User: What is the target, and where does the binder sit?

Model: It is a DUF192 domain-containing protein from Actinomycetes, possibly just one domain. The site is mostly loops, flanked by helix and strand residues.

User: Here are the target and the starting nanobody, each numbered sequentially rather than by an antibody scheme.

Target: MPTWPEGPAVLRTEHGDRLELRIATAFRTRSRGLLGLDAPPPGALLLTPASGIHTFGMRFPLDVAYLSRDLRVLAVHTVAPNRLGRPRLRARHVLEAGAGTFAPLGLVRGVRVAVEL

Nanobody: QVQLQESGGGLVQAGGSLRLSCAASGHTISTYIVGWFRQAPGKEREFVGAIFWGGGSTSYADSVKDRFTISRDNAKNTVYLEMNNLKPEDTAVYYCAASKVSGYSFNFNPPSSYWGQGTQVTVSS

Here is the predicted structure of the unmutated complex.
Amino acid sequence: MPTWPEGPAVLRTEHGDRLELRIATAFRTRSRGLLGLDAPPPGALLLTPASGIHTFGMRFPLDVAYLSRDLRVLAVHTVAPNRLGRPRLRARHVLEAGAGTFAPLGLVRGVRVAVEL
Amino acid sequence: QVQLQESGGGLVQAGGSLRLSCAASGHTISTYIVGWFRQAPGKEREFVGAIFWGGGSTSYADSVKDRFTISRDNAKNTVYLEMNNLKPEDTAVYYCAASKVSGYSFNFNPPSSYWGQGTQVTVSS
């Protein structure tokens, strides 16, 4: 399974699109994620390791992509606030962004992404 | 450390009901997300449903929605799976798992989670 340092990176799609990325690997950093924000930050957050998310207490909807060990999209959808997302055991990473971010990037099931430091 | 023990499995006729229990010991799971999963012969283990600690909110697989209900009894450190209108397709070994929550994320994959040994449910036609 790929591992990355904490902090800033770039998400690259199969189509060559790029998105600002932050990588959260430690329990504390994953805990902070989008906690307490009034609006989604630009770019995306990669939570690893993770197999699920919830949105209780969140003030905005999220686009959520469940990624396989090798960064293939297993599932992608928008999650409203105050929901328990459906976990996926095959997911090893979870990618989050503000709602509406992933569709223009062509992030659909089966697509692979890359993390560039 | 948390140990999980499923119970309540058995043989039941199609259309019947069964309640599984996931009893935890070693530590309270009142602040964990607890999930139920199942594995039929020759298939991958699949998600059935999960319950969030706060507010009792749940999430279910489409195939079991409106037939299965997850609840918890924190005084007994136990989570339940109530299965109604059972179908032969529900035949599987059922597992419970518990994961700590890290802000908005959690991980049911070991070593980040605890798993029970499973209990067999068999639904006859």
């Amino acid at each position: 399974m790929p591992t990355w340092p904490e902090g800033p990176a770039v998400l690259r799609t199969e189509h060559g699109d790029r998105l600002e990325l932050r990588i959260a690997t430690a329990f504390r950093t994953r805990s902070r994620g989008l906690l307490g924000l009034d609006a989604p930050p630009p770019g995306a957050l990669l939570l690893t390791p993770a197999s699920g998310i919830h949105t209780f207490g969140m003030r905005f909807p999220l686009d959520v992509a469940y990624l396989s060990r090798d960064l293939r999209v297993l599932a992608v959808h928008t999650v409203a606030p105050n929901r328990l997302g459906r976990p996926r055991l095959r997911a090893r990473h979870v990618l989050e962004a503000g709602a509406g971010t992933f569709a223009p990037l062509g992030l659909v099931r089966g697509v692979r992404v890359a993390v560039e430091l | 450390q948390v140990q999980l023990q499923e119970s309540g499995g058995g043989l039941v006729q199609a259309g019947g009901s069964l309640r599984l229990s996931c009893a935890a010991s070693g530590h309270t799971i009142s602040t964990y997300i607890v999930g139920w999963f199942r594995q039929a012969p020759g298939k991958e283990r699949e998600f059935v449903g999960a319950i969030f600690w706060g507010g009792g909110s749940t999430s279910y697989a489409d195939s079991v929605k409106d037939r299965f209900t997850i609840s918890r009894d924190n005084a007994k450190n136990t989570v339940y799976l109530e299965m109604n209108n059972l179908k032969p397709e529900d035949t599987a070994v059922y597992y419970c798992a518990a994961s700590k929550v890290s802000g908005y994320s959690f991980n049911f994959n070991p070593p980040s989670s605890y798993w029970g040994q499973g209990t067999q449910v068999t639904v006859s036609s």

Model: The nanobody's CDR3 loop runs along target Ser51 to His54, CDR2 meets target Phe56 and Leu84, and the framework covers target Leu89. All structures and binding effects here are computed, not measured.

User: The first round mutates the binder's serine 102 to arginine and tyrosine 104 to tryptophan. What happens?

Model: Predicted binding is about unchanged, so the start remains the baseline. Arg102 gives up serine's hydrogen bonds to target Phe27 and Ser31, while Trp104 keeps the backbone bond to target His54. Binder Ser105 gains a bond to target Arg30, perhaps compensating.

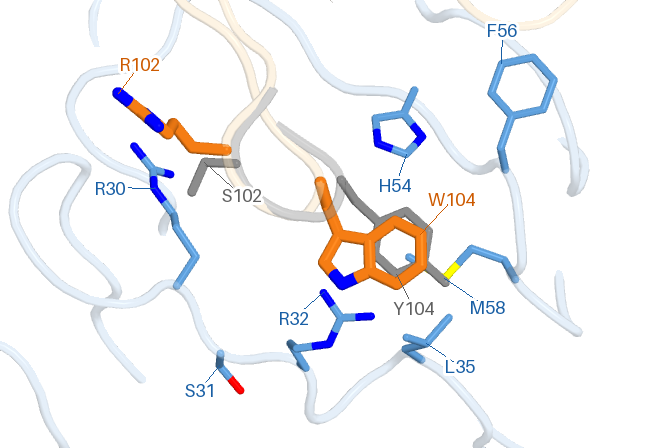
Arg102 and Trp104 near target Arg30 and His54, with old side chains gray, new ones orange and target residues blue. In every panel, a dashed line is a polar contact in that particular model; the text follows the consensus of the predictions, so the two can differ.

User: What about serine 59 to alanine, serine 105 to lysine, asparagine 107 to threonine and phenylalanine 108 to isoleucine?

Model: These are predicted to impair binding severely and are dropped. Alanine cannot make Ser59's hydrogen bond to target Leu84, but without a reliable pose the cause stays unclear.

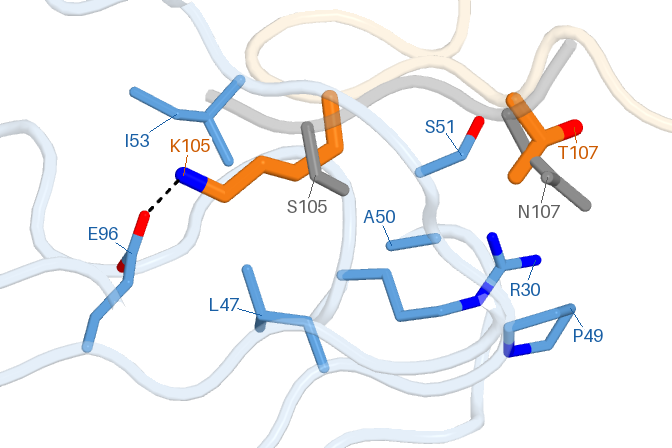
Lys105 and Thr107 near target Arg30, Pro49 and Ala50.

User: And valine 101 to glutamine, tyrosine 104 to phenylalanine, serine 105 to alanine and phenylalanine 108 to leucine?

Model: The set is predicted to impair binding and is discarded. Phe104 and Leu108 keep their backbone bonds, and Ala105 reaches target Leu47. Binder Ser102 loses its bond to the target's Ser31 backbone, an incomplete explanation at best.

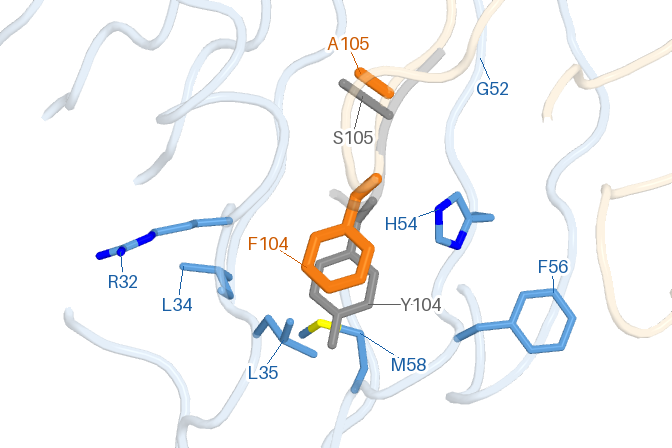
Phe104 and Ala105 near target Leu35, Gly52 and His54.

User: Next, phenylalanine 52 to leucine and serine 102 to valine?

Model: This pair is predicted to improve binding and becomes the baseline. In CDR2, Leu52 still touches target His54, Phe56 and Leu84. Val102 trades hydrogen bonds for packing against target Phe27, Arg30 and Ser31, a helical patch that may suit a compact nonpolar group.

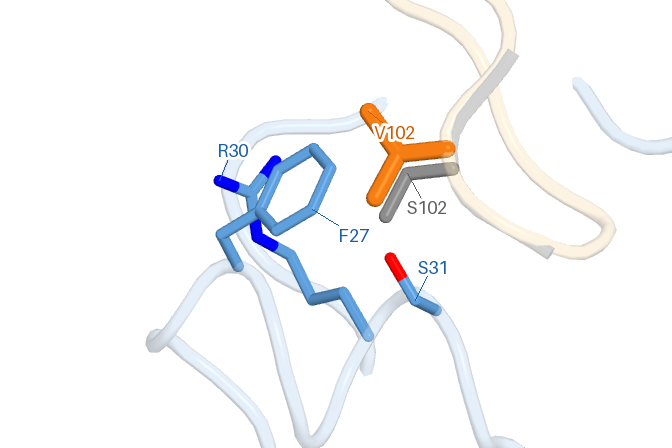
Val102 beside target Phe27, Arg30 and Ser31.

User: Serine 57 to methionine, valine 102 to glutamine, glycine 103 to histidine and asparagine 107 to threonine?

Model: They are predicted to impair binding sharply, so the baseline holds. Met57 and His103 add contacts, but Gln102 loses valine's hold on the target helix, possibly displaced by its enlarged neighbour.

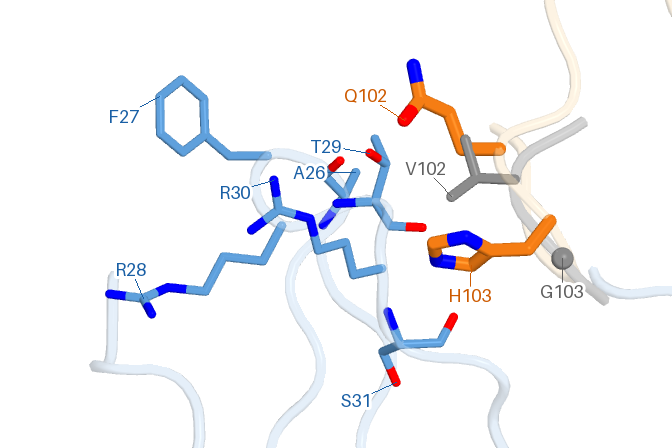
Gln102 and His103 near target Phe27, Thr29 and Ser31.

User: How do glycine 103 to serine, phenylalanine 106 to isoleucine, asparagine 107 to threonine and phenylalanine 108 to glycine fare?

Model: They are predicted to impair binding greatly and are rejected. No dependable pose emerges. Both binder rings rested on target Pro87, so removing them may leave CDR3 unsupported.

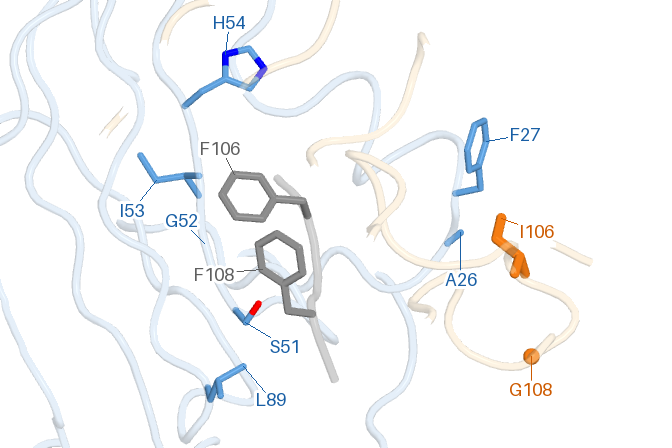
Ile106 and Gly108, overlaid on the baseline pose, near target Ser51 and Ile53.

User: Serine 59 to aspartate, valine 102 to glutamine, tyrosine 104 to arginine and phenylalanine 106 to asparagine?

Model: This round is predicted to impair binding heavily, and nothing carries forward. Arg104 gains a salt bridge to target Glu96, but Asn106 loses the ring's packing on target Ile53, Leu84 and Pro87, and Asp59 only grazes that leucine. The lost nonpolar contact plausibly outweighs the new bonds.

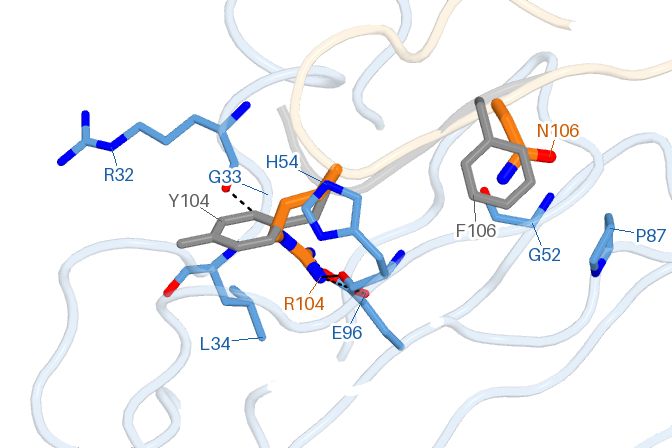
Arg104 and Asn106 near target Gly52, Pro87 and Glu96.

User: What of alanine 50 to tryptophan and serine 105 to phenylalanine?

Model: These are predicted to impair binding badly and are set aside. Trp50 packs along target Leu84 to Pro87, and Phe105 against target Arg30 and Ser31. However, binder Ile33, Leu52 and Ser57 lose contacts, suggesting the added bulk shifts the interface.

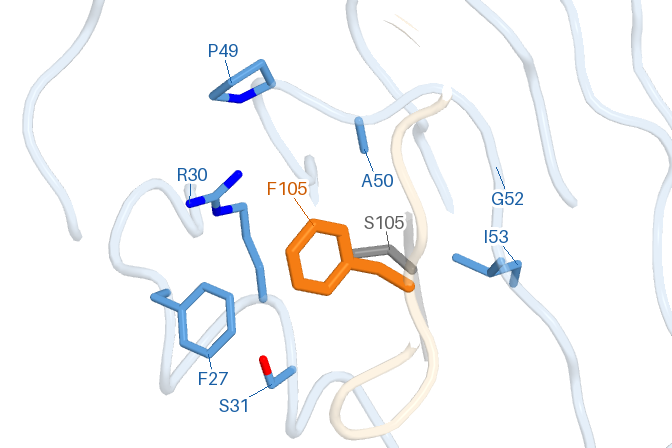
Phe105 near target Arg30 and Ser31.

User: Glycine 103 to asparagine with phenylalanine 108 to tyrosine?

Model: The pair is predicted to impair binding steeply, leaving the baseline in place. Tyr108 keeps the old contacts. Asn103 bonds to target Ser31 but loses glycine's backbone bond to target His54, while binder Val102 leaves target Phe27. This stretch may need glycine's flexibility.

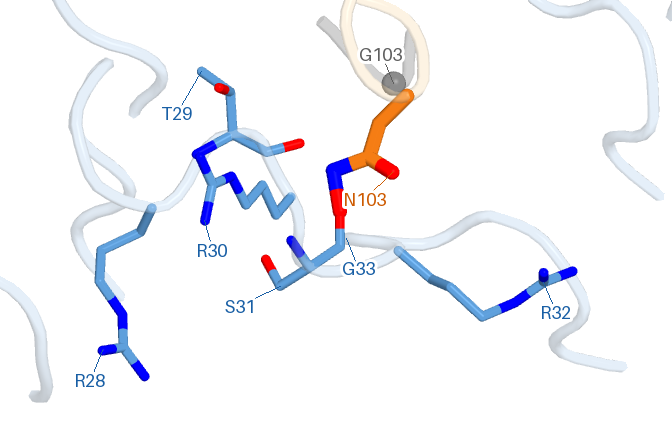
Asn103 near target Ser31 and Arg32.

User: Tyrosine 104 to serine with asparagine 107 to aspartate?

Model: Together they are predicted to improve binding, giving a new baseline. Ser104 sheds the ring's packing, keeps the backbone bond to target His54 and hydrogen-bonds to target Glu96, a natural partner for a hydroxyl. Asp107 still lies on target Pro49 and Ala50. Neither can take sole credit.

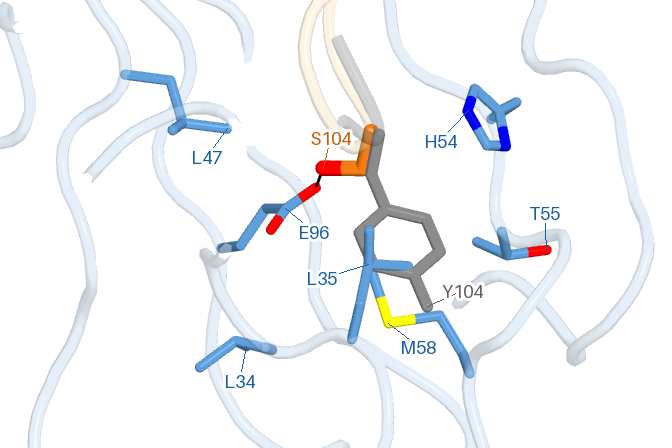
Ser104 near target His54 and Glu96.

User: Now isoleucine 33 to valine, glycine 54 to serine, glycine 55 to serine and serine 105 to threonine?

Model: These are predicted to improve binding, and all join the baseline. Val33 in CDR1 eases off target Leu84, and Ser54 makes no lasting contact. Ser55 meets target Phe56, while Thr105, one methyl larger, reaches target Leu47 and Ala50. Binder Asp107 and Asn109 gain hydrogen bonds to target Ser51 and Arg92 respectively, suggesting a snugger fit.

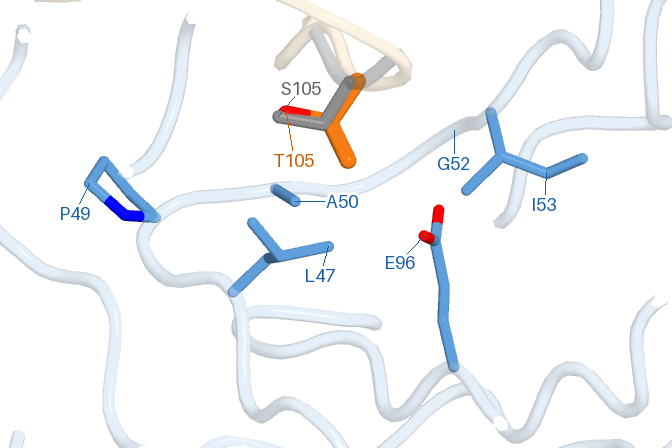
Thr105 beside target Leu47 and Ala50.

User: Serine 104 to tyrosine and aspartate 107 to asparagine?

Model: That reversal is predicted to impair binding strongly and is not kept. Tyr104 regains packing on target Leu35 and Met58, but the bonds to target Glu96 and Ser51 disappear. Those polar links seem worth more than the ring.

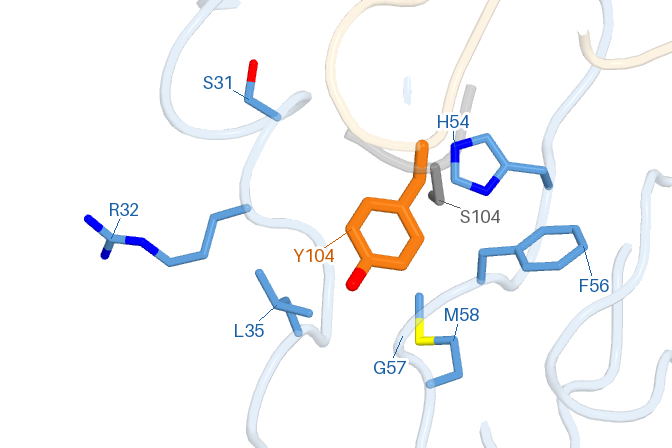
Tyr104 near target Leu35, His54 and Met58.

User: Glycine 103 to isoleucine and serine 104 to glycine?

Model: They are predicted to impair binding, so the baseline stands. Ile103 finds new packing but loses the backbone bond to target His54, and Gly104 has no hydroxyl for target Glu96. Binder Val102 also slips off its helical patch.

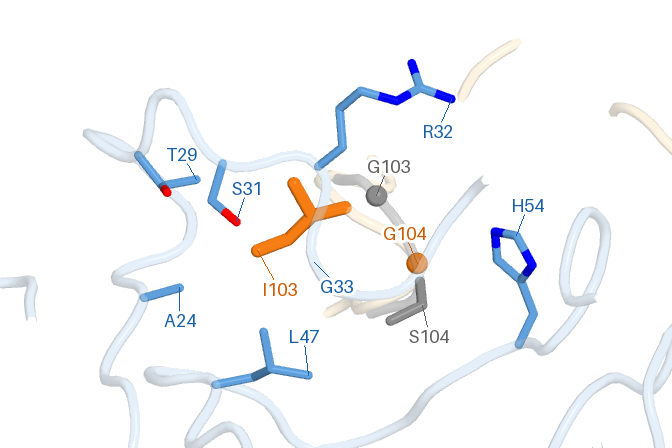
Ile103 and Gly104 near target Thr29, Arg32 and His54.

User: Serine 59 to glutamine, valine 102 to asparagine, serine 104 to histidine and serine 112 to valine?

Model: This combination is predicted to impair binding markedly and is dropped. His104 still bonds to target Glu96, and Gln59 and Asn102 add hydrogen bonds. Small losses at target Arg30 and Pro49 hardly explain the drop.

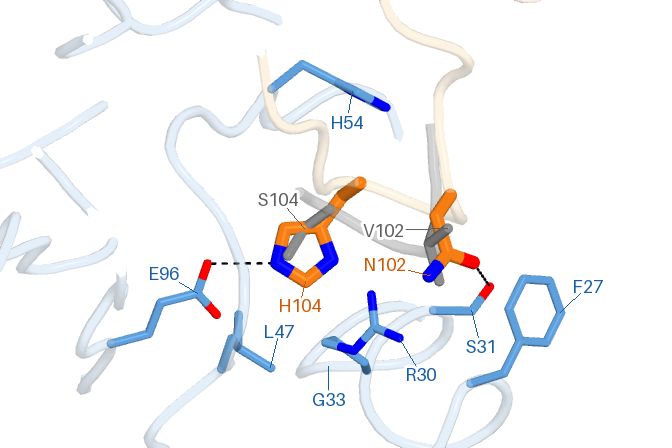
Asn102 and His104 near target Ser31, His54 and Glu96.

User: Threonine 105 to phenylalanine and phenylalanine 106 to aspartate?

Model: These are predicted to impair binding drastically and are discarded. With no trustworthy pose, one can only suspect crowding at 105 and a charge facing nonpolar surface at 106.

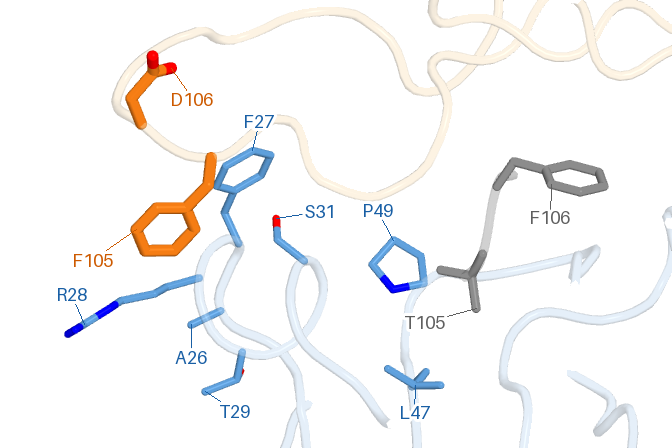
Phe105 and Asp106, overlaid on the baseline pose, near target Phe27 and Leu47.

User: Serine 104 to alanine and phenylalanine 106 to leucine?

Model: Though conservative, they are predicted to impair binding substantially and are rejected. Their backbone bonds survive, but Ala104 cannot bond to target Glu96 and Leu106 misses target Leu84. Binder Asp62 and Asp107 also lose links to target Arg86 and Ser51 respectively.

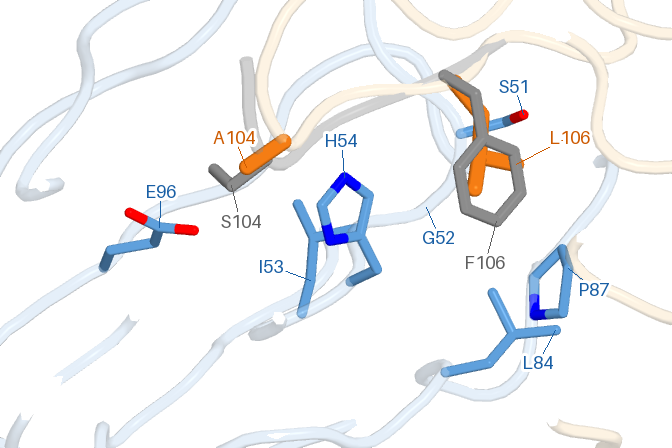
Ala104 and Leu106 near target Ile53, Leu84 and Glu96.

User: Which design is best overall?

Model: The baseline from round eleven, with Val33, Leu52, Ser54, Ser55, Val102, Ser104, Thr105 and Asp107. It is predicted to bind far better than the start, with a confidently modelled interface.

Final sequence: QVQLQESGGGLVQAGGSLRLSCAASGHTISTYVVGWFRQAPGKEREFVGAILWSSGSTSYADSVKDRFTISRDNAKNTVYLEMNNLKPEDTAVYYCAASKVVGSTFDFNPPSSYWGQGTQVTVSS

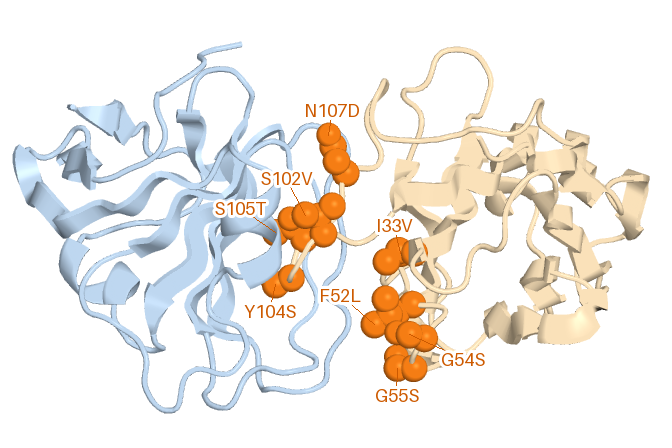
The final complex, target pale blue and binder pale orange, with mutated side chains as orange spheres.

User: So what does this target want from a binder?

Model: The predictions favor a CDR3 whose backbone pairs with target Ser51, Gly52 and His54. Along it, they favor compact Val102 against the helix, flexible Gly103, small polar Ser104 toward target Glu96, modest Thr105, Asp107 beside target Ser51, and phenylalanines at 106 and 108 over target Pro87.

Around that core, binder Leu52 and small serines cover target Phe56 and Leu84, Asp62 pairs with target Arg86, Asn109 bonds to target Arg92, and framework Phe37, Arg45 and Trp115 enclose target Leu89.

The predictions argue against replacing Gly103 or Phe106, or adding large rings at binder positions 50 and 105. Mutations always came in groups, so these preferences are inferences, and extra contacts alone often accompanied weaker predicted binding.